# Nanobody variants against a Streptomyces SAM-dependent methyltransferase

The target is a SAM-dependent methyltransferase from Streptomyces.

Target sequence: MNRAAYWDLYKPSSPHGAPPDPLPVGWTPYAGHGPGVELLAEPRTALELGSGEGREAAWLARSGVRVTGVDVSPVQVARARRWWAGVGGLDFVCEDVETYAARTERVGDVVYSIWGAAWFCDPASLFPLVRRRLAPGGRFVFSHGETAPELYGPEVLRPRADVPGVPRWSYPPQEWEALLKAAGFSAAQVEVVPGPEGGRGTVVGVGWTGP

Starting nanobody, numbered sequentially along the chain: EVQLVESGGGLVQPGGSLRLSCAASGRTSFLLFWAWYRQAPGKGRELVAGIDINGDTNYADSVKGRFTISRDNAKNTLYLQMNSLRPEDTAVYYCVASYLPREQLLRYPDSPYTYWGQGTLVTVSS

This is the structural model for those sequences.
């Protein structure tokens, strides 16, 4: 399965080629809804898994954090590098997130994923790799859509017939917590943040390495 | 978005006991560290006791063995049991809850990711 080909077709948020504004770190698809950047606390360094267009990475880097964004899509990484070339402390890597997390020797304060790699990679494989990339006192923060219980487990997501399918994993909050704990996080909390006006909920999870 | 309301302060004789409570409301999910600070007249704020999400506690040297911090997650309530009170314990006591771990809270005392209650006065006097 070619994950890069799937994500290369993802439409840009700015169709005119000019960079959009950086986007403050948020976890739901609804502007200003739910928790925000406070879930990352006061990091010196951050690693984003599935950085896409890099809008959140750029915003975070402008606030003084050293940010690395990792994305498998060459199209997305080229766009992010072009759009955010003027932002200091920001780097983008074009690589499979599991491959990057396994090979890099970097250890940092936070790893985060916003509707990104955390549910498009097998958590049994990804979460231990993430744990190894975190310093003592570090945290992993992720979000993705709430799904119906009949879709729990791994599945292949195929939103369009002309796009290759990608694997996706969905679980209830307590199962995400168990996956984090099994990966060696000392504490874990996963909850559904309800959407506004009955809209789709968002799974938000935090795993914490401890001191 | 986190609101903290302290209660249980008051006047007590030296050697007496008090139990402070702090009710938390609002967006209380994902908080990492809870603490009691105090500020005596003419002095700065000092961390008295803290407790993290794993239940690990810490105390200022001046209160070790006399004060006990605890938290009831189901009630979103933080407690400080204060025994063997001394006149130098007289202060306004503040409940604190934070997304920051203890080390960052100490380094960034005015962080917007740290929430403070209004304070409750404890007076230890004959």
């Amino acid at each position: 399965m070619n994950r890069a080909a799937y994500w290369d077709l993802y439409k840009p948020s700015s169709p005119h080629g000019a960079p959009p504004d950086p986007l403050p770190v948020g976890w739901t698809p609804y502007a200003g809804h739910g928790p925000g950047v406070e879930l990352l606390a006061e990091p010196r360094t951050a690693l984003e898994l599935g950085s896409g267009e890099g809008r959140e990475a750029a915003w975070l880097a402008r606030s003084g954090v050293r940010v690395t964004g990792v994305d498998v899509s060459p199209v997305q990484v080229a766009r992010a590098r072009r759009w955010w070339a003027g932002v200091g402390g920001l780097d983008f890597v074009c690589e499979d997130v599991e491959t990057y997390a396994a090979r890099t020797e970097r250890v940092g304060d936070v790893v985060y994923s916003i509707w990104g790699a955390a549910w498009f990679c097998d958590p049994a494989s990804l979460f231990p790799l993430v744990r190894r990339r975190l310093a003592p006192g570090g945290r992993f923060v992720f979000s993705h859509g709430e799904t119906a219980p009949e879709l729990y487990g791994p599945e292949v997501l195929r939103p369009r017939a002309d796009v290759p399918g990608v694997p996706r994993w969905s679980y209830p909050p307590q199962e995400w917590e168990a996956l984090l704990k099994a990966a060696g996080f000392s504490a874990a909390q996963v909850e559904v943040v309800p959407g506004p006006e009955g809209g789709r909920g968002t799974v938000v999870g935090v795993g914490w390495t401890g001191p | 978005e986190v609101q903290l309301v302290e209660s249980g302060g008051g006047l007590v004789q030296p050697g007496g006991s008090l139990r402070l409570s702090c009710a938390a409301s609002g967006r209380t999910s994902f908080l990492l560290f809870w603490a009691w600070y105090r500020q005596a007249p003419g002095k700065g704020r000092e961390l008295v006791a803290g407790i993290d999400i794993n239940g690990d506690t810490n105390y200022a040297d001046s209160v070790k063995g006399r004060f006990t911090i605890s938290r009831d997650n189901a009630k979103n309530t933080l407690y400080l049991q204060m025994n063997s009170l001394r006149p130098e314990d007289t202060a306004v006591y503040y409940c604190v809850a934070s997304y920051l771990p203890r080390e960052q809270l100490l380094r960034y005392p005015d962080s917007p990711y740290t929430y403070w209650g209004q304070g409750t006065l404890v007076t230890v006097s004959s």

All structures and outcomes here are computed predictions, and none has been tested at the bench.

## CDR1 and its footprint

The first mutant is R27L, made with the starting design as parent. The binder's R27 lies against target loop residues G34 and P35. What R27L produces is much weaker predicted binding. No reliable pose emerges, so we can only infer that leucine lacks the reach or polarity that suits this loop.

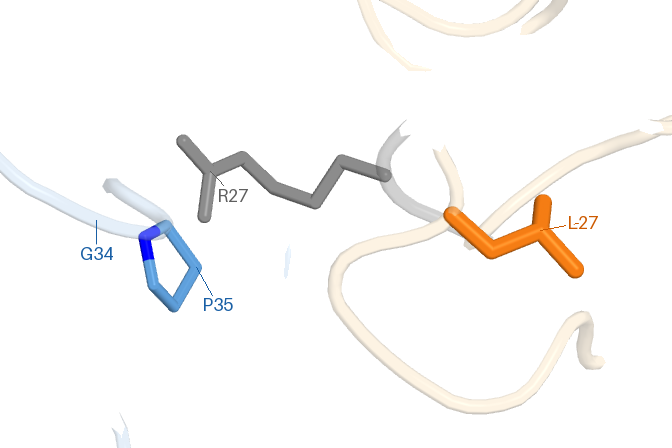
R27L overlaid on the parent's pose near target G34 and P35, with the old side chain gray, the new one orange and target residues blue. Only one of the repeated predictions is pictured each time, with dashes for its possible hydrogen bonds; some don't hold up in repeat predictions, and the text doesn't count them.

F30I changes a residue that touches target L39 on a helix and Q189, E191, V204 and V206 on the strands, while its backbone hydrogen bonds to Q189. Computationally, this mutant binds far less favorably than the parent. Its placement is uncertain, but a shorter, β-branched side chain probably cannot span helix and strands as the flat ring does.

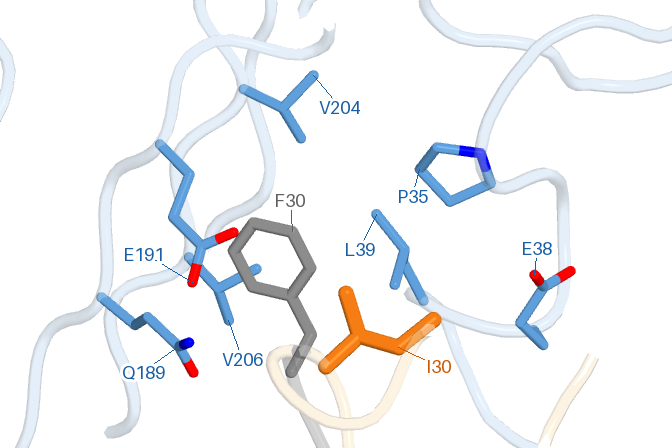
F30I overlaid on the parent's pose among target P35, E38, L39, Q189, E191, V204 and V206.

F30L/Y108N puts leucine at the same site and also replaces a CDR3 tyrosine that rests on target E42. The predicted verdict is a severely impaired binder, with no dependable pose. Loss of the phenylalanine ring would fit the previous result, although this mutant cannot separate the two substitutions.

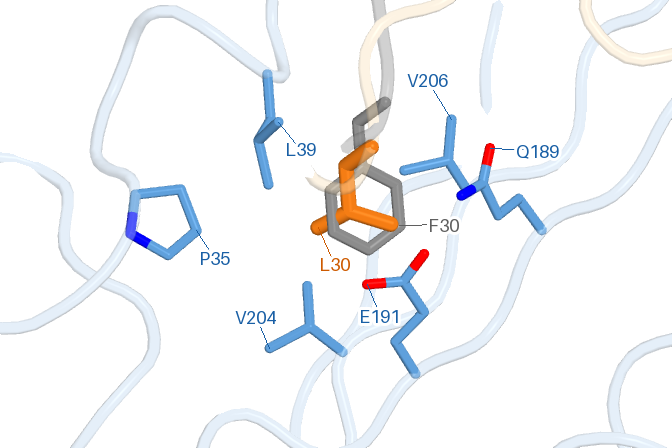
F30L with target P35, L39, Q189, E191, V204 and V206.

## CDR3 along the helix, CDR2 on the strands

L100W enlarges a CDR3 residue that contacts target A41 and E42, just past the helix. For L100W, the model expects binding to fall sharply. It cannot place the binder with confidence, and the indole may simply be too bulky for the space leucine occupies.

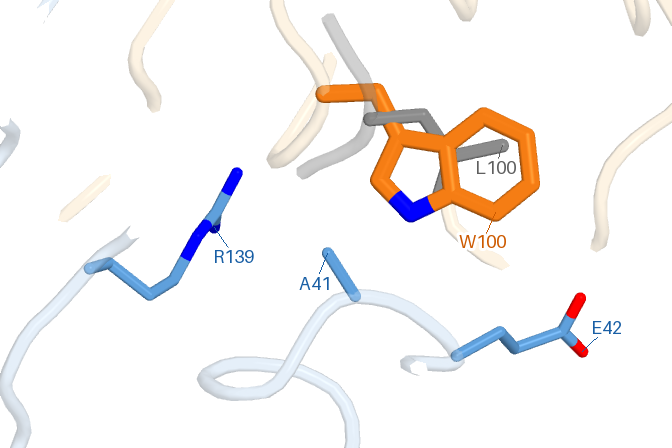
L100W beside target A41, E42 and R139.

I53T/Y113P alters two binder loops: I53 leans on target W208, and Y113 lies across target V37, E38, A41 and E42. Checked in silico, the pair looks like a major downgrade. There is no trustworthy pose to inspect. Threonine offers less nonpolar surface, while proline removes the aromatic ring and constrains the backbone, so either could be responsible.

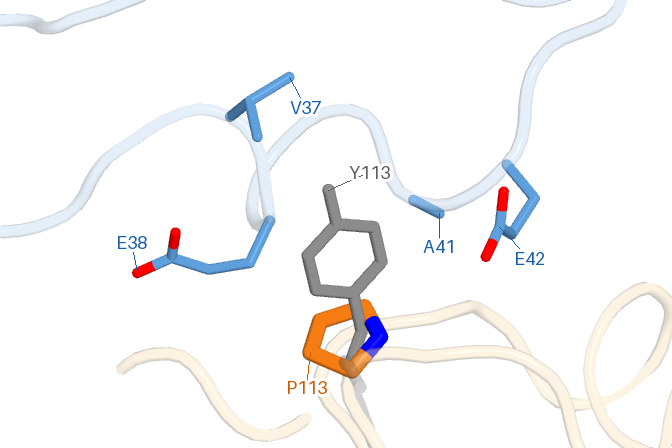
Y113P overlaid on the parent's pose against target V37, E38, A41 and E42.

N54Q/Y113T replaces the same tyrosine along with an asparagine that only grazes target S186 and A187. Its predicted affinity is lower than the parent's. Q54 hydrogen bonds to the S186 backbone and contacts A187, but T113 keeps only target E38 and E42. The binder's L100 and Q104 also lose their contacts with E42, while its P112 gains one. The losses along CDR3 probably outweigh the gains in CDR2.

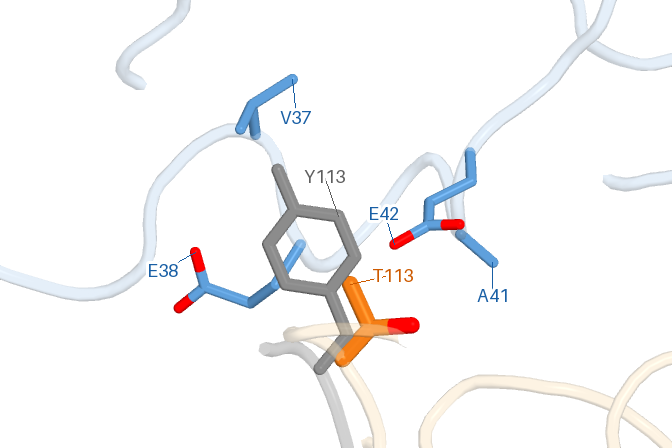
Y113T with target V37, E38, A41 and E42.

## CDR1 on the strands and the neighboring loop

F30G, still on the starting design, removes the side chain that bridges target L39 and the strands around V204 and V206. The substitution produces far weaker modelled binding and no credible pose. Glycine presumably leaves that site empty and loosens the loop. Together with the isoleucine and leucine mutants, this suggests a need for the aromatic ring.

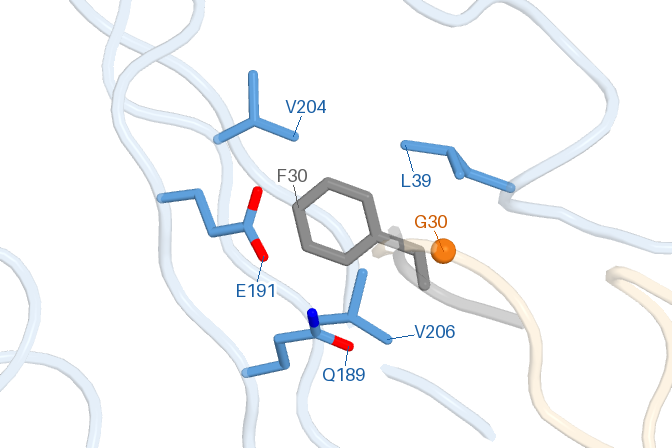
F30G overlaid on the parent's pose with target L39, Q189, E191, V204 and V206.

L32P changes a binder residue that sits against target W208. Computationally, it binds more favorably than the parent, and it becomes the new parent. P32 keeps the W208 contact, while the binder's N54 gains a hydrogen bond to the target S186 backbone and its S111 settles against target E42. Proline rings pack well on tryptophan, and the restricted backbone may also hold CDR1 in a useful shape.

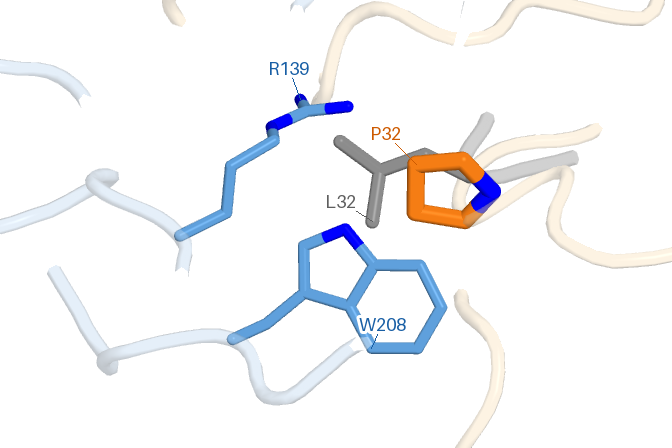
L32P beside target R139 and W208.

R27T, made on the P32 parent, puts a small polar residue where arginine meets target G34 and P35. The computed verdict is a badly impaired binder. With no convincing pose the reason is tentative, but polarity alone seems insufficient without arginine's length or charge.

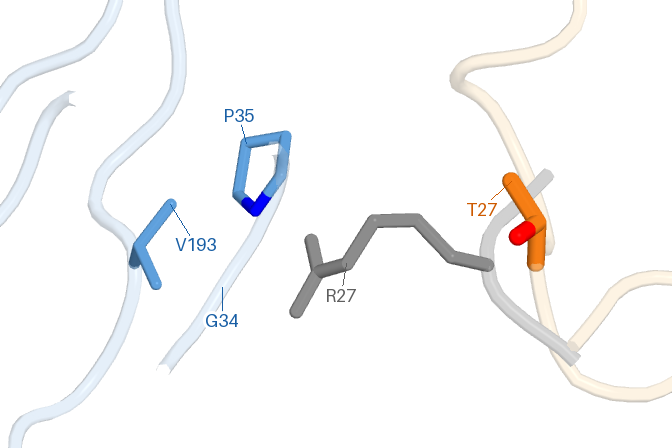
R27T overlaid on the parent's pose near target G34, P35 and V193.

R27L now returns on this parent, again replacing the side chain that touches target G34 and P35. The model expects binding to drop steeply, and again cannot settle on a placement. Proline at binder position 32 apparently does nothing to make the arginine dispensable.

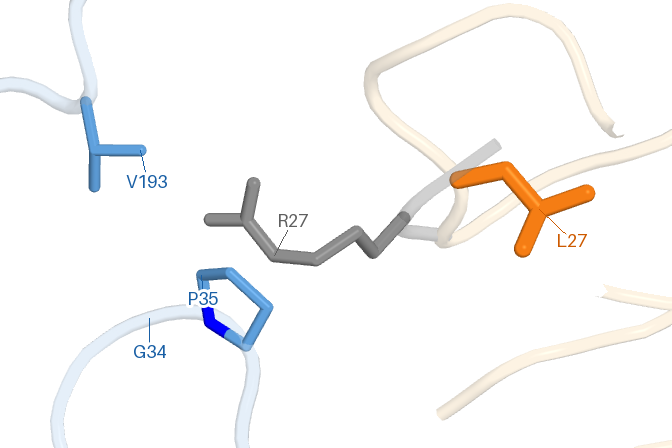
R27L overlaid on the P32 parent's pose near target G34, P35 and V193.

## CDR3 between the helix and target R139

Y99H/Y108N replaces two binder tyrosines. Y99 contacts target E38 and L39 and hydrogen bonds through its backbone to target R139, while Y108 rests on target E42. In silico this looks like an upgrade, and both substitutions join P32 in the parent. H99 gives up L39 but keeps E38 and the backbone bond, and N108 now hydrogen bonds to E42. Elsewhere, the binder's N54 shifts its hydrogen bond from the backbone of target S186 to the side chain, and its S111 no longer packs against E42.

Smaller polar residues plausibly suit these glutamates, though neither substitution can be credited alone. Since Y108N is accommodated here, F30L looks the likelier cause of the earlier F30L/Y108N result.

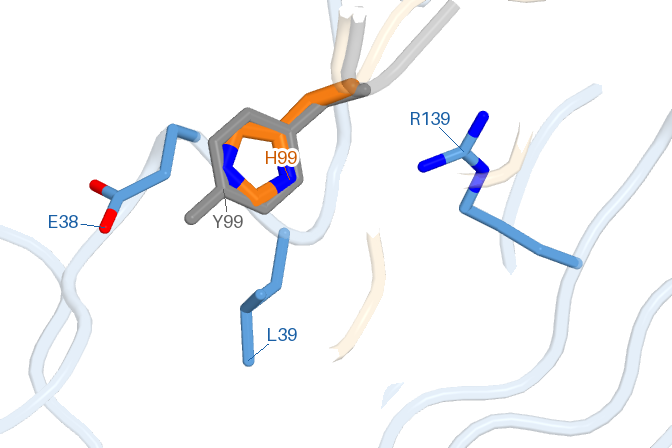
Y99H with target E38, L39 and R139.

N54D/H99G changes the asparagine bonded to target S186 and the histidine lying on target E38. Its affinity, as modelled, is far below the parent's. D54 loses the hydrogen bond and scarcely meets S186, while G99 retains only the backbone bond to target R139. Aspartate lacks the amide's donor group, and glycine gives up packing and adds flexibility, so both may contribute.

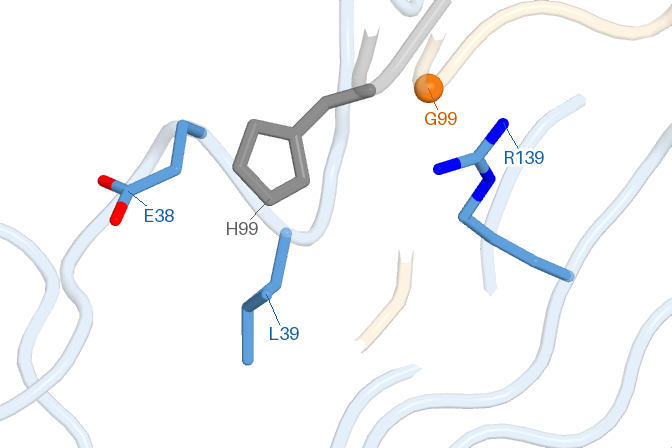
H99G with target E38, L39 and R139.

R27W/H99I puts hydrophobic residues in place of the arginine on target G34 and P35 and the histidine on target E38. What the pair produces is much weaker predicted binding. W27 touches target P35 and L39 but leaves G34, and I99 keeps histidine's contacts and adds target A41. Elsewhere, the binder's I53 comes off target A187, and its N54 and Q104 lose hydrogen bonds to target S186 and the E42 backbone, respectively. Such scattered losses suggest that the binder shifts to fit the new side chains.

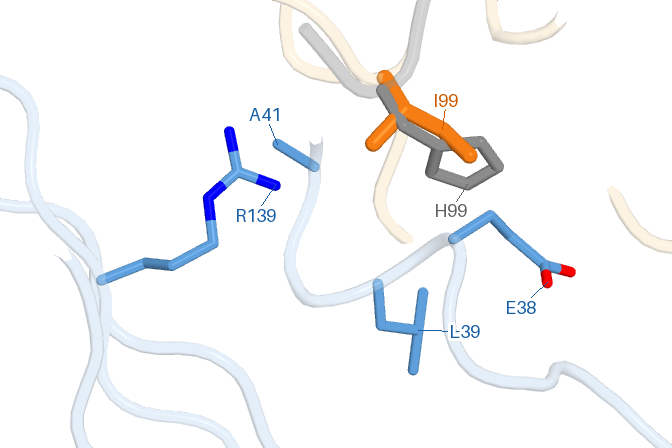
H99I with target E38, L39, A41 and R139.

L100A trims the leucine that contacts target A41 and E42. Computationally, it binds less favorably than the parent. A100 only brushes target A41 and R139, and the binder's Q104 and N108 both lose hydrogen bonds to E42. Read alongside L100W, this suggests that leucine is about the size needed to seat this part of CDR3.

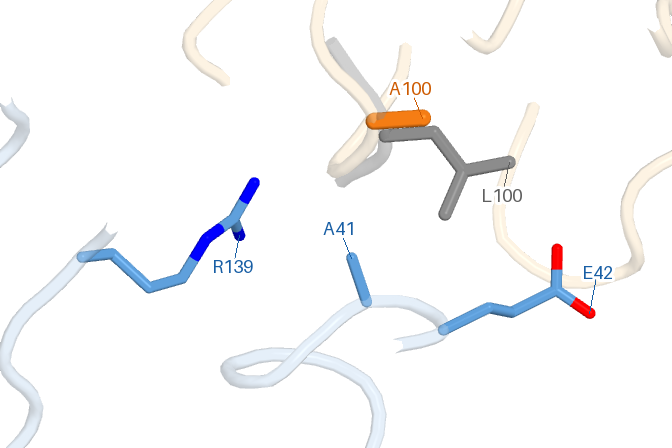
L100A beside target A41, E42 and R139.

P101N replaces a binder proline that makes only glancing contact with target A41 and R139. The predicted verdict is an improved binder, and the substitution is kept. N101 hydrogen bonds to the backbone of target G137, and in CDR1 the binder's R27 gains a hydrogen bond to the backbone of target G34. The amide probably helps by engaging a loop backbone in a way proline's side chain cannot.

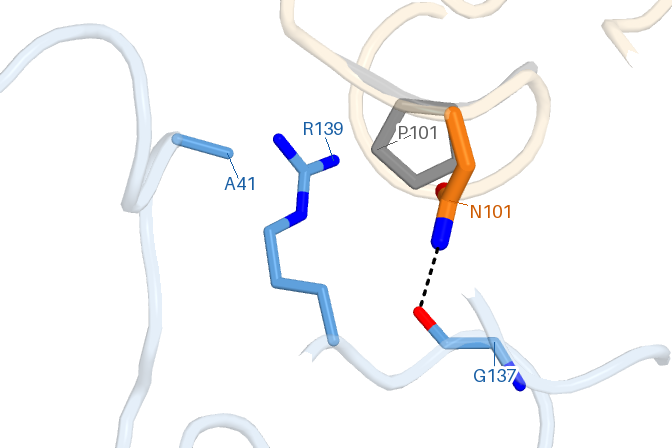
P101N with target A41, G137 and R139.

## The interface as a whole

The best design of the series carries L32P/Y99H/P101N/Y108N. It has a confidently modelled interface and is predicted to bind far better than the starting nanobody.

Its sequence: EVQLVESGGGLVQPGGSLRLSCAASGRTSFLPFWAWYRQAPGKGRELVAGIDINGDTNYADSVKGRFTISRDNAKNTLYLQMNSLRPEDTAVYYCVASHLNREQLLRNPDSPYTYWGQGTLVTVSS

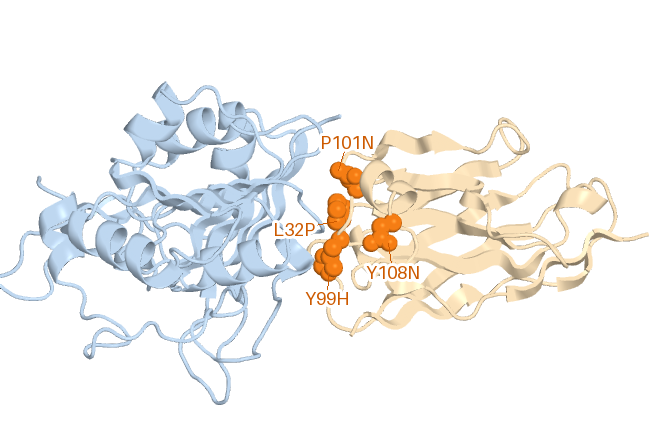
The whole final complex, with the target pale blue, the binder pale orange and side chains that differ from the start as orange spheres.

In CDR1, the predictions favor a long, polar arginine at 27 against target G34 and an aromatic phenylalanine at 30 between target L39 and the strands. Every mutant that replaces either is predicted to bind far worse. Between them, S29 hydrogen bonds to target E191, though it is never varied. Proline is preferred to leucine at 32, where it shares target W208 with the binder's nonpolar I53, and the amide of N54 pairs with target S186.

In CDR3, they favor a medium-sized hydrophobic residue at 100 and, on the evidence of double mutants only, a broad tyrosine at 113 across target V37, E38, A41 and E42. Compact polar side chains surround these: H99 on target E38, N108 and S111 bonded to target E42, and N101 reaching the backbone of target G137.

The predictions argue against aliphatic residues or glycine at binder position 30, short or hydrophobic residues at 27, and anything much larger or smaller than leucine at 100. With less certainty about the individual substitutions, they also disfavor I53T/Y113P, N54Q/Y113T, N54D/H99G and R27W/H99I. New local contacts do not appear to pay when established ones are lost elsewhere on the interface.